Biochemist: The target is a three-helix bundle dimerization domain-containing protein from an unclassified Streptomyces.

Target sequence: MLIEPDEDVAIQRVAARLGASCGGARTPSEVETAVAMAYASLRAVRIRVYVPVLVERKARRILREHGGRTPVSRLGGSSGCESA

Starting nanobody, numbered sequentially: QVQLQESGGGLVQAGGSLRLSCAASGRTGLINPMGWFRQAPGKEREFVAAILLYDPETKYVDSVKGRFTISRDNSKNTVYLEMNSLKPEDTAVYYCGAIKLVRDISTDPEKYKYWGQGTQVTVSS

A model of the two together, with the target as the first chain:
Amino acid sequence: MLIEPDEDVAIQRVAARLGASCGGARTPSEVETAVAMAYASLRAVRIRVYVPVLVERKARRILREHGGRTPVSRLGGSSGCESA
Amino acid sequence: QVQLQESGGGLVQAGGSLRLSCAASGRTGLINPMGWFRQAPGKEREFVAAILLYDPETKYVDSVKGRFTISRDNSKNTVYLEMNSLKPEDTAVYYCGAIKLVRDISTDPEKYKYWGQGTQVTVSS
Repeated sequence: MLIEPDEDVAIQRVAARLGASCGGARTPSEVETAVAMAYASLRAVRIRVYVPVLVERKARRILREHGGRTPVSRLGGSSGCESA
Repeated sequence: QVQLQESGGGLVQAGGSLRLSCAASGRTGLINPMGWFRQAPGKEREFVAAILLYDPETKYVDSVKGRFTISRDNSKNTVYLEMNSLKPEDTAVYYCGAIKLVRDISTDPEKYKYWGQGTQVTVSS
């Protein structure tokens, strides 16, 4: 039997990954709030297996559009929160 | 790294009212829900009410519906429990609890990872 993590654990892992990749550009609180907002927006989705992937995508979008405080690193497109 | 601080407990006559507060501090961004549990002497800790911090959802135990109201002030990271029409059976230590990132409100105290120290509510007849 394959053991899959609980959904809440998977989302906490998303927050940890974003915190690590965005730490130079965002505070931990900004990342956490974006993840929590993204997760809440998907509360009614019926099929849950993709929710962690969707949360990560939505949280990154939130951080690009609304959460950032110091968008000084626009050079070369290598911001801390961008996926390659 | 989340700290919860309750306040507002005390001694009140039956039929009276109290307002409990729970202030959260530290790394609070992932906290959802926050809620209230109570423990009377010789009994297990039981669910009273909880609120989602990113949605307009609340839940109450049946015995307090219509008498207790949970609310929040996100700008202060604070949750309130307004307790009206208090009865002697409401006498307990009231604990504020919190979880990181659940989809739905849980009534199971074992799911709550962060707890305050509790505040005593005593309702005399």

Structural biologist: The structures here are models, and every effect on binding is predicted from them, not measured.

Biochemist: What do the binder mutations L101S and K111R do?

Structural biologist: In CDR3, Leu101 packs against the target's Ile11, Gln12, Ala36 and Tyr39, while Lys111 makes no lasting contact. Predicted binding is improved, and this variant becomes the current lead. Ser101 touches the target's Asp8 and Ile11, Arg111 stays free, and the binder's Leu30 gains contact with Gln12. A smaller residue at 101 may let the loops settle, though neither mutation is tested alone.

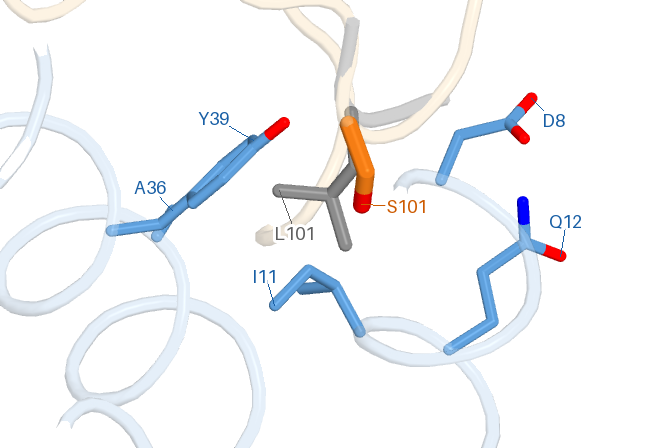
L101S beside target Asp8, Ile11, Gln12, Ala36 and Tyr39, with the old side chain gray, the new one orange and the target blue. Here and below, any dashes link polar atoms that lie close in one sampled model; the description keeps to bonds found in a majority of the models.

Biochemist: What about G29S in CDR1?

Structural biologist: Gly29 hydrogen-bonds through its backbone to the target's Glu32. Predicted affinity is much lower, and the variant has no reliable binding geometry. Glycine may allow a close approach or backbone shape that serine cannot.

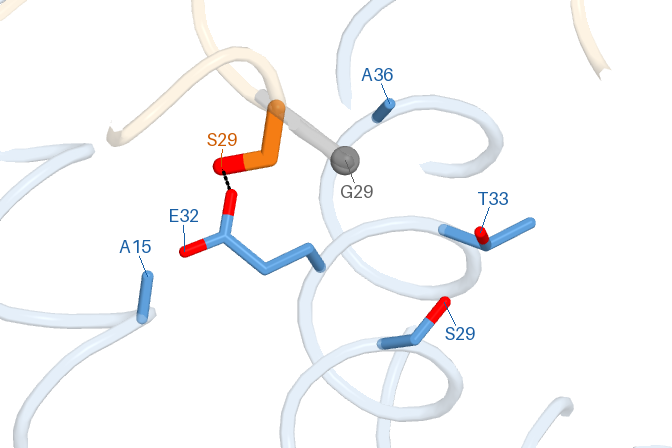
G29S with target Ala15, Ser29, Glu32, Thr33 and Ala36.

Biochemist: And R27F with Y54F?

Structural biologist: Arg27 in CDR1 rests against the target's Pro28 and forms a salt bridge with Glu32; Tyr54 in CDR2 lies on Ala36 and Met37. The calculation strongly disfavors the pair and cannot place the binder with confidence. Losing the charge, the hydroxyl or both could be responsible.

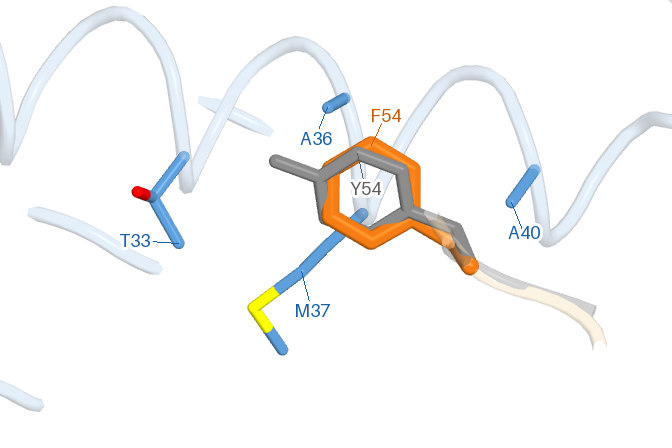
Y54F near target Thr33, Ala36, Met37 and Ala40.

Biochemist: How does R103Y fare?

Structural biologist: Arg103 in CDR3 makes a backbone hydrogen bond to the target's Arg43 and leans on Arg48 despite their like charges. Predicted binding is sharply reduced, with no dependable model of the complex. Arginine's flexible reach may matter more than the repulsion.

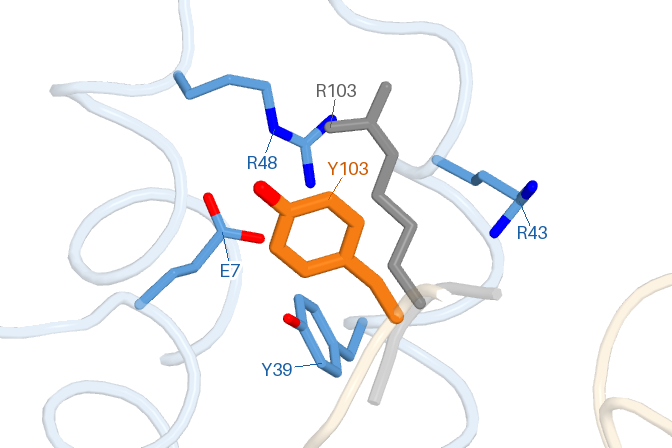
R103Y with target Glu7, Tyr39, Arg43 and Arg48.

Biochemist: What happens with R27L and S101K?

Structural biologist: Arg27 pairs with the target's Glu32, and Ser101 sits against Asp8 and Ile11. Predicted affinity is far lower, and the docking is uncertain. Leucine cannot form the salt bridge, and lysine may crowd the site.

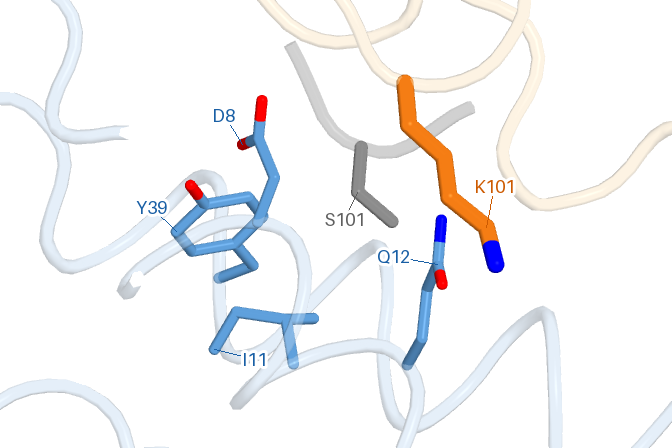
S101K beside target Asp8, Ile11, Gln12 and Tyr39.

Biochemist: And G29T?

Structural biologist: This replaces the glycine bonded to the target's Glu32. It is heavily disfavored by the calculation, which finds no convincing arrangement. Like serine, threonine probably intrudes on a tight spot or alters the loop.

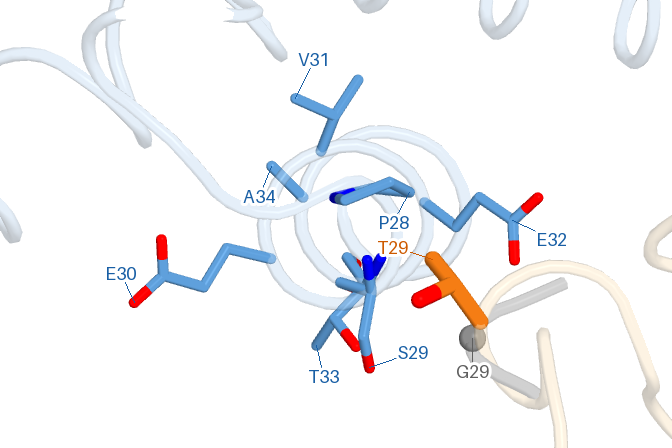
G29T laid onto the earlier design's pose, with target residues Pro28 through Ala34.

Biochemist: What about G29A with L52D?

Structural biologist: Gly29 holds the target's Glu32, while Leu52 in CDR2 only grazes Arg43. Predicted binding is greatly reduced, and no trustworthy complex emerges. Even a methyl group may be too much at 29, but the aspartate could also be to blame.

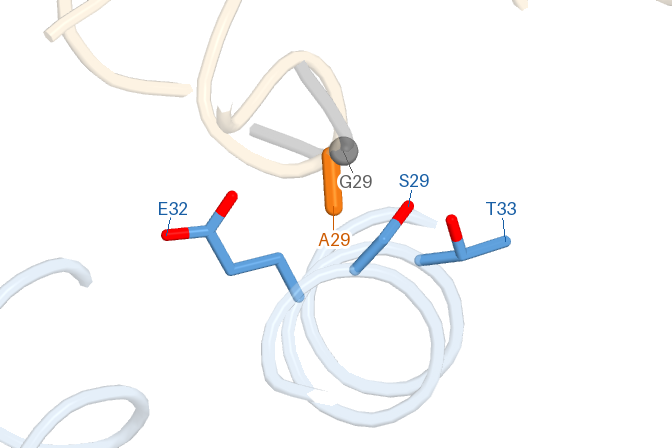
G29A laid onto the earlier design's pose, near target Ser29, Glu32 and Thr33.

Biochemist: How do L30I and Y54F behave together?

Structural biologist: Leu30 in CDR1 nestles among the target's Gln12, Ala15, Glu32 and Val35, and Tyr54 covers Ala36 and Met37. Predicted affinity is much lower, with the binder's position unresolved. Isoleucine branches nearer the backbone and may fit poorly, or the tyrosine hydroxyl may matter.

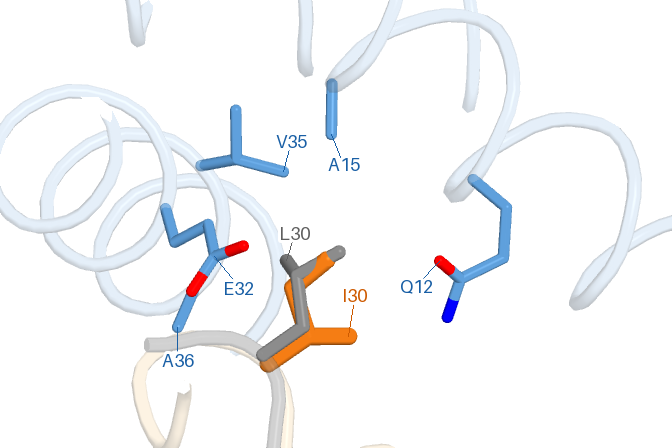
L30I among target Gln12, Ala15, Glu32, Val35 and Ala36.

Biochemist: And R27D with L30I?

Structural biologist: Both original residues touch the target's Glu32, Arg27 through its salt bridge. The calculation strongly disfavors this variant and gives no credible pose. Aspartate would be expected to repel Glu32, although its effect cannot be separated from isoleucine's.

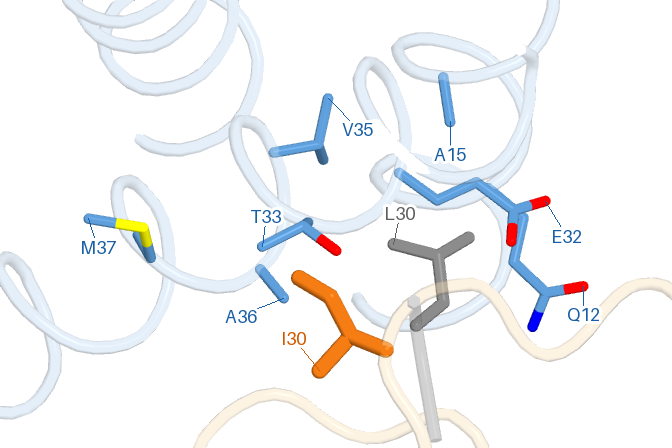
L30I laid onto the earlier design's pose, with target Gln12, Ala15, Glu32, Val35 and their neighbors.

Biochemist: What does P33Q do?

Structural biologist: Pro33 in CDR1 has no persistent contact with the target. Predicted binding is greatly improved, making this the current lead, with L101S and K111R retained. Gln33 makes no steady contact either, but the binder's Leu52 now packs against Arg43, Lys100 meets Gln12, and Ser101 gains a backbone hydrogen bond to Tyr39. The effect seems indirect: removing proline's constraint may let the loops seat better.

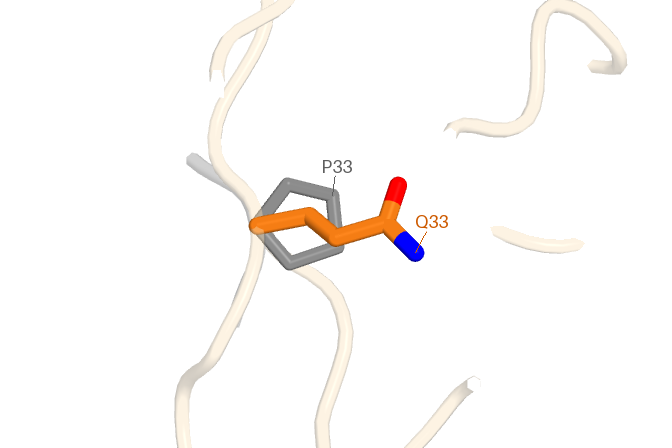
P33Q, with no target residue close enough to be drawn.

Biochemist: What about L52Y and D55G in CDR2?

Structural biologist: Leu52 rests on the target's Arg43, and Asp55 brushes Ala40 and Arg43. Predicted affinity is lower than the current lead's. Tyr52 reaches both Ala40 and Arg43, but Gly55 loses touch, and Ser101's bond to Tyr39 disappears. The larger ring or looser loop may shift the binder.

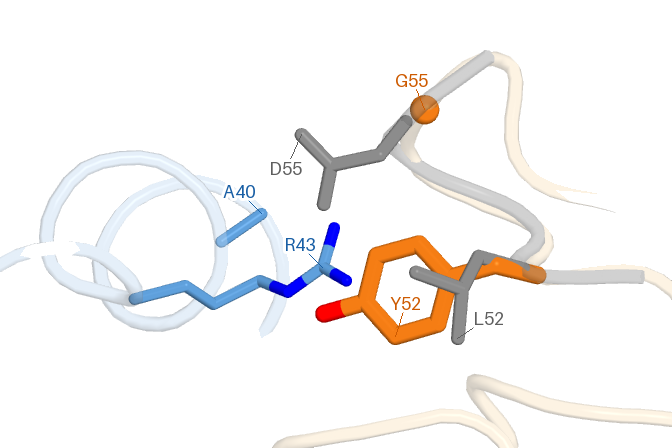
L52Y and D55G beside target Ala40 and Arg43.

Biochemist: And Y54T with E57H?

Structural biologist: Tyr54 lies on the target's Ala36 and Met37, while Glu57 in CDR2 forms a salt bridge with Arg43. Predicted binding is reduced. Thr54 contacts Ala40 instead, and His57 scarcely reaches Arg43. The binder's Arg111 gains a salt bridge to Asp8, which apparently does not offset those losses.

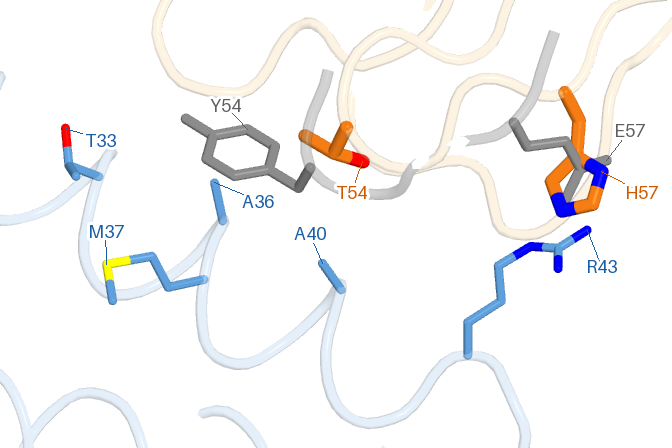
Y54T and E57H with target Thr33, Ala36, Met37, Ala40 and Arg43.

Biochemist: How do Y54V and S101D fare?

Structural biologist: Tyr54 covers the target's Ala36 and Met37; Ser101 touches Asp8 and Ile11 and bonds to Tyr39. The pair is heavily disfavored by the calculation, leaving no reliable complex. Valine offers less packing surface, and aspartate could repel Asp8.

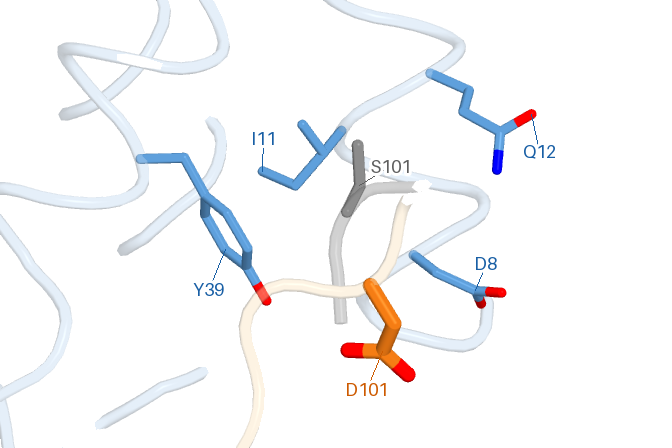
S101D laid onto the earlier design's pose, near target Asp8, Ile11, Gln12 and Tyr39.

Biochemist: What about T28V with S101A?

Structural biologist: Thr28 in CDR1 just skims the target's Glu32, and Ser101 has its backbone bond to Tyr39. Predicted affinity is lower. Val28 still skims Glu32, and Ala101 keeps Asp8 and Ile11 but loses the bond. Serine may help position the backbone, though both mutations remove a hydroxyl and either could matter.

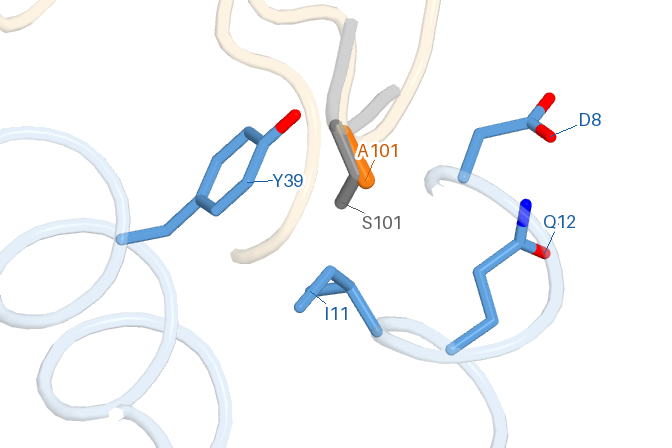
S101A with target Asp8, Ile11, Gln12 and Tyr39.

Biochemist: And D55S with S101F?

Structural biologist: Asp55 lightly touches the target's Ala40 and Arg43, while Ser101 meets Asp8, Ile11 and Tyr39. Predicted binding is greatly reduced. Ser55 keeps the light contacts, and Phe101 spreads across Ile11, Gln12, Ala15, Val35, Ala36 and Tyr39. Meanwhile the binder's Gly29 loses its bond to Glu32, and Leu30 loses Gln12 and Ala15. The ring seems to take Leu30's space and displace CDR1.

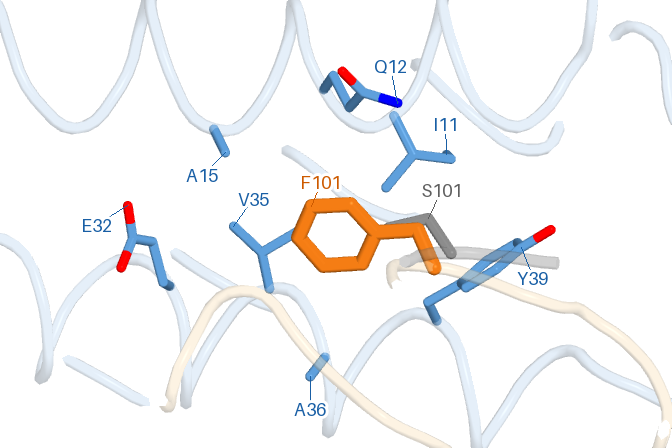
S101F among target Ile11, Gln12, Ala15, Glu32, Val35, Ala36 and Tyr39.

Biochemist: What happens with G29S and Y54K?

Structural biologist: Gly29 bonds to the target's Glu32, and Tyr54 rests on Ala36 and Met37. Predicted affinity is far lower, with no well-defined placement. G29S alone is already strongly disfavored, so this says little about lysine.

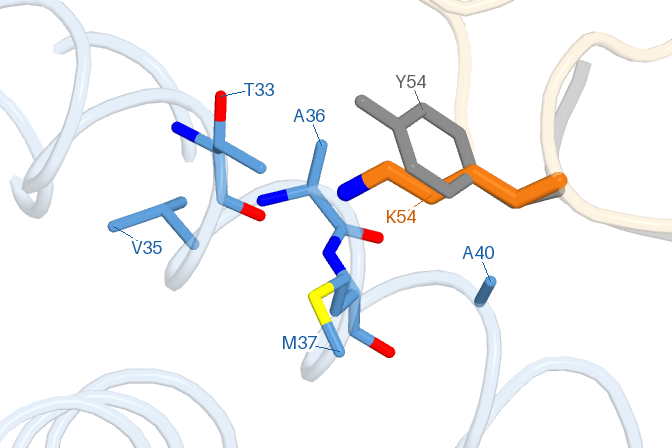
Y54K laid onto the earlier design's pose, with target Thr33, Val35, Ala36, Met37 and Ala40.

Biochemist: Which design comes out best overall?

Structural biologist: The one carrying P33Q, L101S and K111R. Its predicted binding is greatly improved over the start, though the modeled interface is only moderately confident.

Its sequence: QVQLQESGGGLVQAGGSLRLSCAASGRTGLINQMGWFRQAPGKEREFVAAILLYDPETKYVDSVKGRFTISRDNSKNTVYLEMNSLKPEDTAVYYCGAIKSVRDISTDPERYKYWGQGTQVTVSS

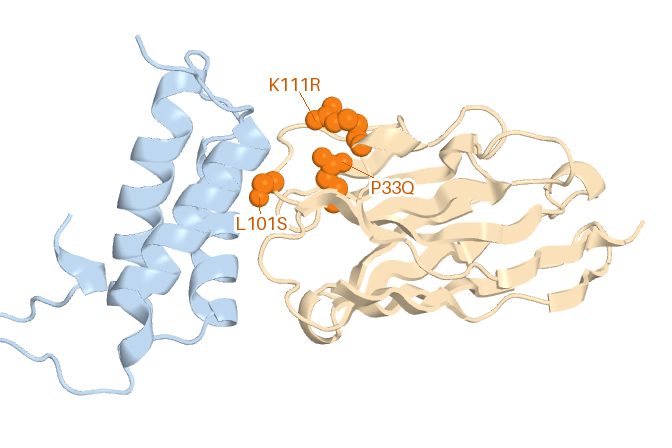
The final complex, with the target pale blue, the binder pale orange and side chains that differ from the start as orange spheres.

Biochemist: So what does this target want from a binder?

Structural biologist: On the target's helices, the predictions favor a positive Arg27 and a Gly29 facing Glu32, Leu30 fitted between Ala15 and Val35, and aromatic Tyr54 over Ala36 and Met37. Around the target's loop residue Arg43, they favor acidic Glu57 and Asp104, packing from Leu52, and hydrogen bonding from Arg103. They also favor a small, polar Ser101 by Asp8, Ile11 and Tyr39, and glutamine over proline at 33, outside the interface.

Single mutations give the firmest evidence, supporting Gly29, Gln33 and Arg103; the other preferences rest on paired mutations or contacts alone. The predictions argue against side chains at 29, tyrosine at 103, bulk or charge at 101, and giving up the salt bridges to Glu32 and Arg43.